A tryptophan, its broad indole ring carried on a strand, was the most distinctive residue of the site considered here. It belonged to the target, a YolD-like family protein from Brevibacillus, and the binder was a helical miniprotein of 91 residues.

Target sequence: MGEKGAGEMTTKPAKVLAASRWGLPQPESLCFEKKEDERLVQQPVIEKSDREAFHYMIRDAGREDYGLSVVWWKPVKGNLGMVCSMWGAVKWIDAHERRIKMVNDEESQWIPMDRIVDVKS

Starting binder sequence: QNESERPADREFIRRMRQLVHKEALRLHKEHGIDFPFAKYIVEVVDDIDNLTEAFFSELIRLLRKLKDASPEEREEIIREIIELLRKVISQ

All structures and outcomes were computed, so every statement about binding is a prediction from a model and not a measurement. Each step altered the best design so far, called the incumbent, and was compared with it. The first incumbent, the starting binder, could not be placed reliably on the target.

In the first step, serine in place of Lys39, in the binder's second helix, was predicted to make it bind worse. A long, positively charged side chain became a short, neutral one. Neither design had a dependable pose, so no lost contact could be identified. The lysine stayed.

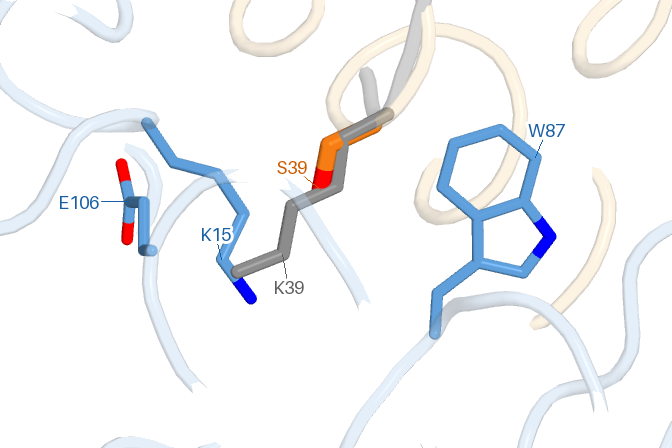
Serine in place of binder Lys39, with target Lys15, Trp87 and Glu106; in the close-ups the old side chain is gray, the new one orange and the target's residues blue. Here and below, any dashes link polar atoms that lie close in one sampled model; the description keeps to bonds found in a majority of the models.

With arginine in place of His21 in the first helix and methionine in place of Ile82 in the fourth, predicted binding weakened. Both substitutions brought longer, more flexible side chains. The placement remained uncertain and the effects could not be separated, so both were dropped.

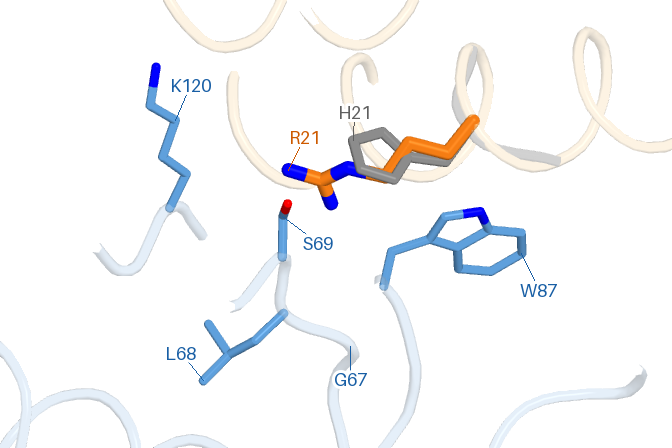
Arginine in place of binder His21, with the old binder laid onto the new pose and target Gly67, Leu68, Ser69, Trp87 and Lys120 drawn.

Following the substitution of tryptophan for Asp34, in a binder loop, the modelled complex showed impaired binding. A large aromatic ring can bury much surface, but only if it finds a partner to lie against. No convincing pose emerged, and the aspartate was kept.

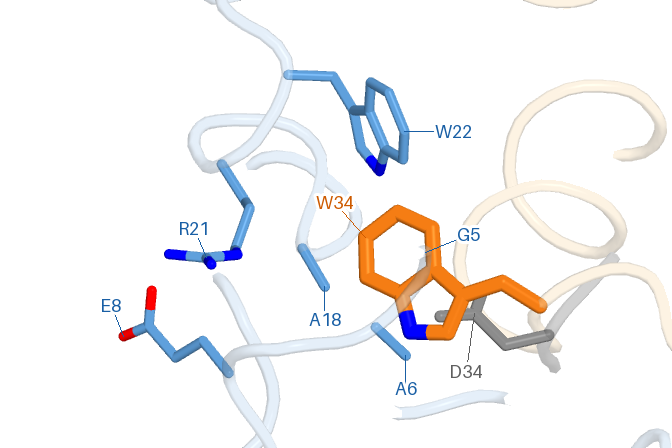
Tryptophan in place of binder Asp34, with the old binder laid onto the new pose and target Ala18, Arg21 and Trp22 among the residues drawn.

The variant with arginine in place of Lys22, in the first helix, was predicted to engage the target about as strongly as the incumbent did. Both residues are long and positive, which may explain the tolerance. The pose was still unresolved, and the incumbent stood.

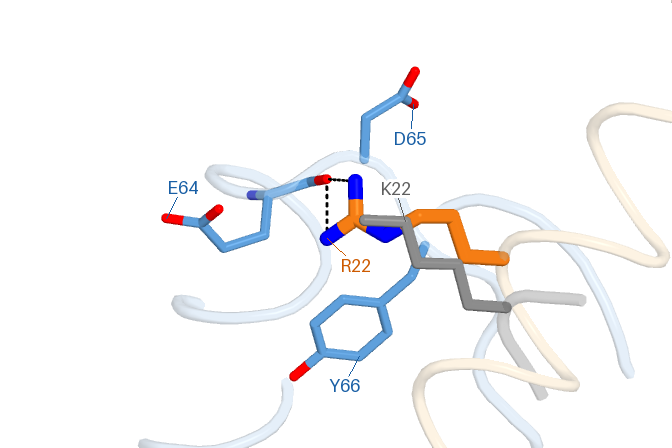
Arginine in place of binder Lys22, with target Glu64, Asp65 and Tyr66.

Glutamine in place of Phe35, in the second helix, made the binder's computed binding worse. A polar amide is a poor stand-in for a hydrophobic ring, although without a settled pose it was unclear where the ring was missed. Phenylalanine was retained.

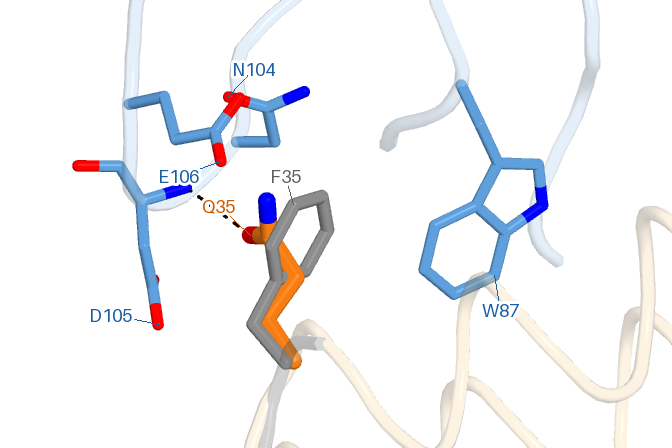
Glutamine in place of binder Phe35, with the old binder laid onto the new pose and target Trp87, Asn104, Asp105 and Glu106 drawn.

With glycine in place of Lys39, modelled binding weakened, and there were again no reliable contacts to compare. Glycine tends to destabilize helices, but serine had also fared worse here, so the loss of lysine's length or charge was the likelier common cause. The substitution was discarded.

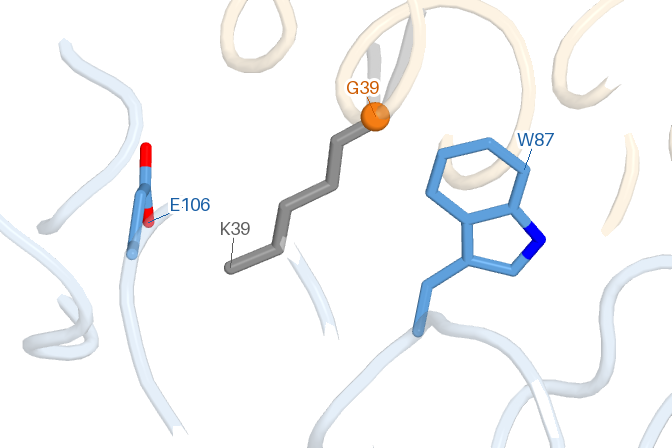
Glycine in place of binder Lys39, with target Trp87 and Glu106.

After glutamate was put in place of Gln18 in the first helix and serine in place of loop residue Asp34, the complex was predicted to show impaired binding. The pair added a negative charge at one position and removed one at another. No trustworthy pose indicated which mattered, and neither was kept.

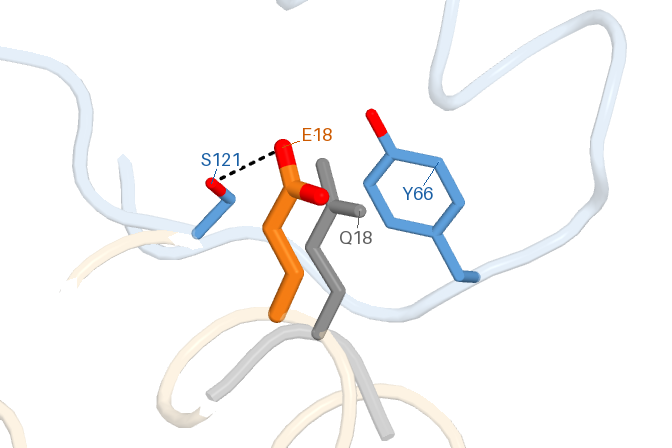
Glutamate in place of binder Gln18, with target Tyr66 and Ser121.

The variant with glutamate in place of Asp46, in the second helix, was expected to bind about as strongly as the incumbent. The side chain grew by one methylene and kept its negative charge. Extra reach alone did not settle the binder on the target, and the incumbent remained.

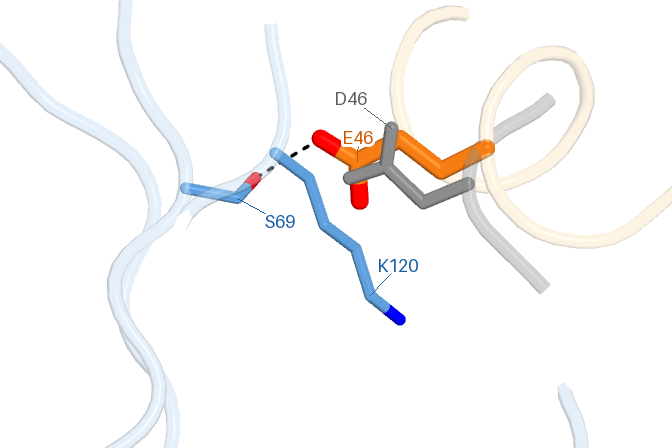
Glutamate in place of binder Asp46, with target Ser69 and Lys120.

Isoleucine in place of His21 was predicted to make the binder bind worse. It replaced a flat ring capable of hydrogen bonding with a branched hydrocarbon. Both placements were too uncertain for contacts to explain the result, and histidine stayed.

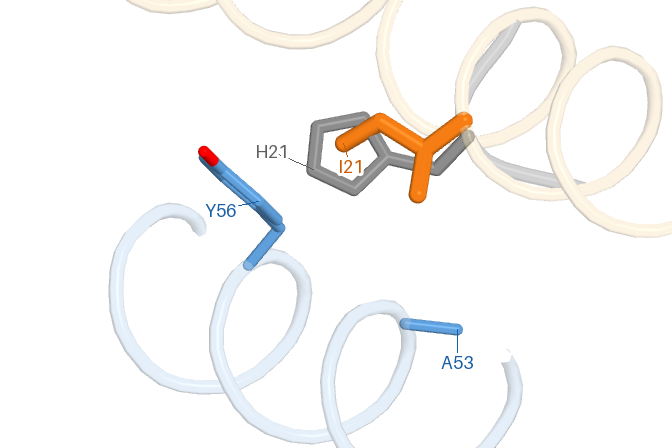
Isoleucine in place of binder His21, with the old binder laid onto the new pose and target Ala53 and Tyr56 drawn.

With lysine in place of Arg86, in the fourth helix, predicted binding held roughly steady. The exchange preserved a long, positive side chain and left the pose undetermined. The starting binder continued as the incumbent.

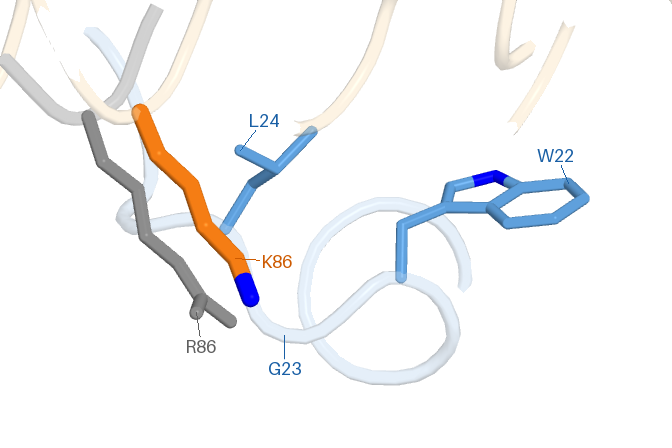
Lysine in place of binder Arg86, with target Trp22, Gly23 and Leu24.

Following the substitution of asparagine for Asp46, the modelled complex showed improved binding. The binder now took up a well-defined pose, in which Asn46 hydrogen-bonded to target Ser69, rested against target Lys120 and made a backbone hydrogen bond to that lysine.

Asparagine is nearly the same size as aspartate, but its neutral amide can donate hydrogen bonds as well as accept them, and it is easier to strip of water. Since glutamate had brought no gain, exchanging the acid for an amide was probably what helped, even with a lysine nearby. This variant became the incumbent.

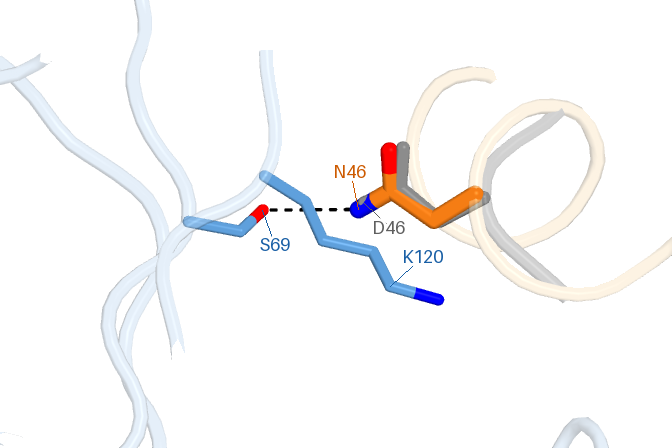
Asparagine in place of binder Asp46, with the old binder laid onto the new pose and target Ser69 and Lys120 drawn.

The variant with isoleucine in place of Leu25, in the first helix, was predicted to engage the target less strongly than the incumbent did. Leucine had lain against target Gly67 and Trp87, whereas with isoleucine the pose became unreliable. The two residues are isomers, but isoleucine branches closer to the backbone and may have been less able to reach across this patch. Leucine was kept.

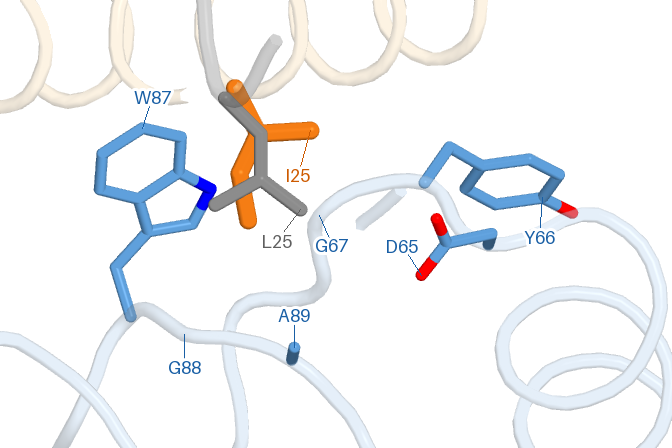
Isoleucine in place of binder Leu25, with target Tyr66, Gly67, Trp87 and their neighbours.

Methionine in place of His21, together with lysine in place of Ile78 in the fourth helix, made computed binding far worse. His21 had hydrogen-bonded to target Trp87 and the backbone of Gly67, and had pressed against Gly67, Leu68 and Ser121. Ile78 had made no consistent contact with the target. The variant had no dependable pose.

Methionine could not reproduce the histidine's hydrogen bonds, while a charge at a hydrophobic position might have disturbed the binder's own packing. Either could have contributed, and both substitutions were rejected.

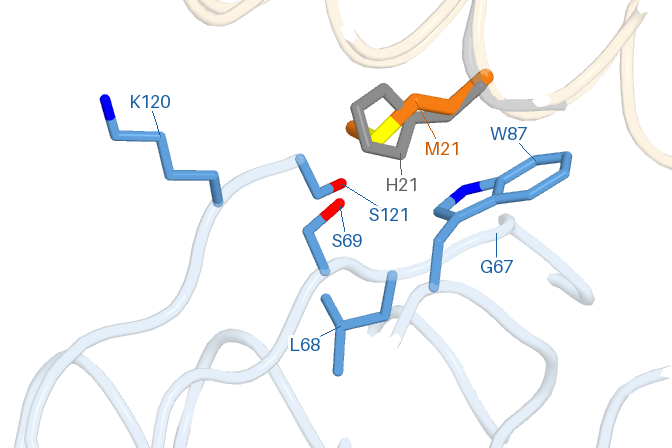
Methionine in place of binder His21, with the variant laid onto the earlier design's pose and target Gly67, Leu68, Ser69, Trp87, Lys120 and Ser121 drawn.

With asparagine in place of Lys22, predicted binding weakened. The lysine had leaned on target Tyr66, and the variant lost its well-defined placement. Arginine had been tolerated here in the starting binder, which suggested that this position needed length, positive charge or both. Lys22 stayed.

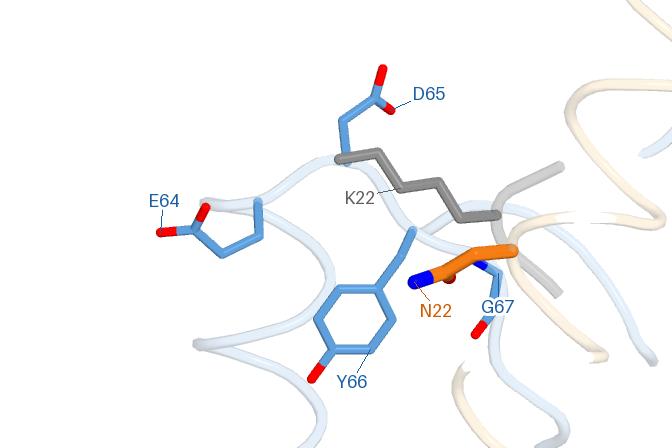
Asparagine in place of binder Lys22, with target Glu64, Asp65, Tyr66 and Gly67.

Following the substitution of tryptophan for Leu25, the modelled complex showed greatly improved binding. Tryptophan kept leucine's contacts with target Gly67 and Trp87 and spread onto Tyr66, Gly88, Ala89 and Asn104. Glycine and alanine leave room near the backbone, so a broad, flat ring plausibly covered surface that neither leucine nor isoleucine could.

The pose also shifted. Binder Gln18 gained a hydrogen bond between its backbone and that of target Ser121, and binder Ile78 came against target Trp22. Meanwhile binder His21 no longer packed against Gly67 and Leu68, and binder Phe37 left Trp22. The gain may therefore have reflected this reseating as well as the ring itself. The variant became the incumbent.

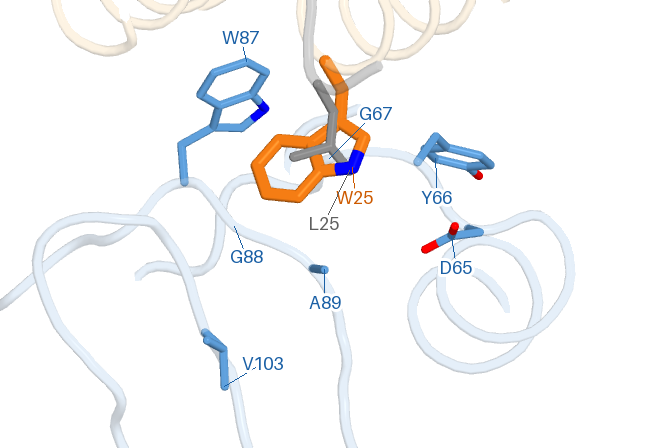
Tryptophan in place of binder Leu25, with target Asp65, Tyr66, Gly67, Trp87, Gly88, Ala89 and Val103.

The variant with lysine in place of Gln18 and asparagine in place of Glu43, in the second helix, was predicted to engage the target more strongly than the incumbent did. Gln18 had hydrogen-bonded to target Asp60 and Tyr66 and rested on Tyr66 and Ser121. Lys18 formed a salt bridge with Asp60, keeping the packing on Tyr66 and the backbone bond to Ser121. Binder Lys22 also gained a salt bridge, with target Glu64. Position 43 stayed peripheral, grazing target Leu30 before and Phe32 afterward.

Better charge pairing with the target's acidic patch was a reasonable explanation, but neither substitution was tested alone, and both made the binder more positive. They were carried forward together.

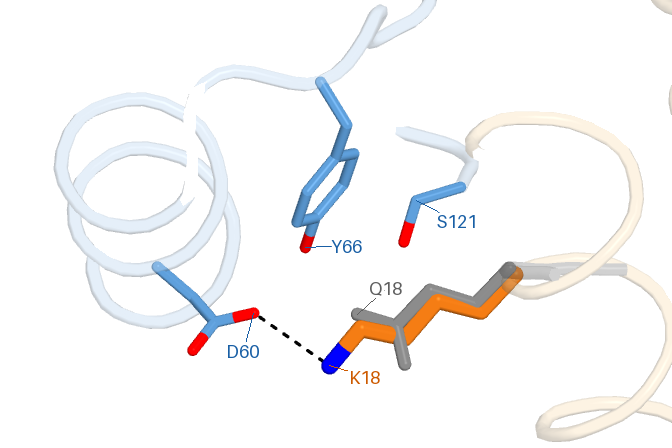
Lysine in place of binder Gln18, with target Asp60, Tyr66 and Ser121.

That design was the best overall. Carrying Lys18, Trp25, Asn43 and Asn46, it had a confidently modelled interface and was predicted to bind far better than the starting binder.

Final binder sequence: QNESERPADREFIRRMRKLVHKEAWRLHKEHGIDFPFAKYIVNVVNDIDNLTEAFFSELIRLLRKLKDASPEEREEIIREIIELLRKVISQ

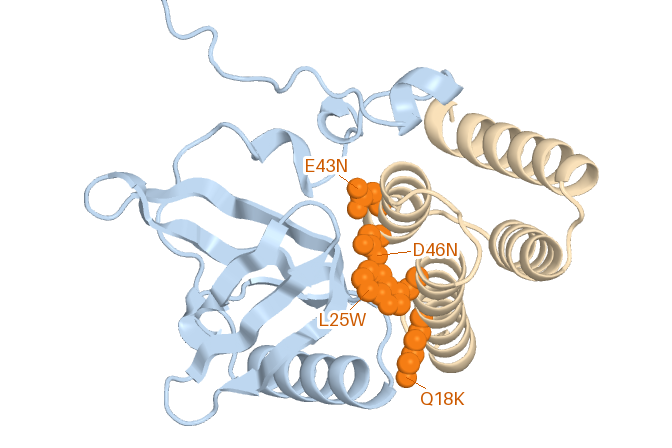
The whole final complex, with the target pale blue, the binder pale orange and the side chains that differ from the start as orange spheres.

Taken together, the predictions favored a binder built around target Trp87. A large aromatic residue at binder position 25 covered it and the adjoining Tyr66, Gly67, Gly88 and Ala89, while binder Ala24, Phe35, Ala38, Lys39 and Val42 also packed against it. Long, positive side chains suited the surrounding acids, with binder Lys18, Lys22 and Lys39 paired to target Asp60, Glu64 and Glu106, respectively. A neutral amide was preferred at binder position 46, beside target Ser69 and Lys120.

A second, hydrophobic patch around target Trp22, Leu24 and Pro25 was met by binder Phe37, Tyr40, Ile78, Ile82, Leu85 and Ile89, though none of these was varied alone. The predictions argued against shortening Lys22 or Lys39, putting isoleucine at position 25, keeping an acid at 46 or trading the ring of Phe35 for a polar amide. They also favored keeping His21 and Asp34, whose replacements all fared worse, although most of those came with a second substitution and the final contacts did not explain either preference well.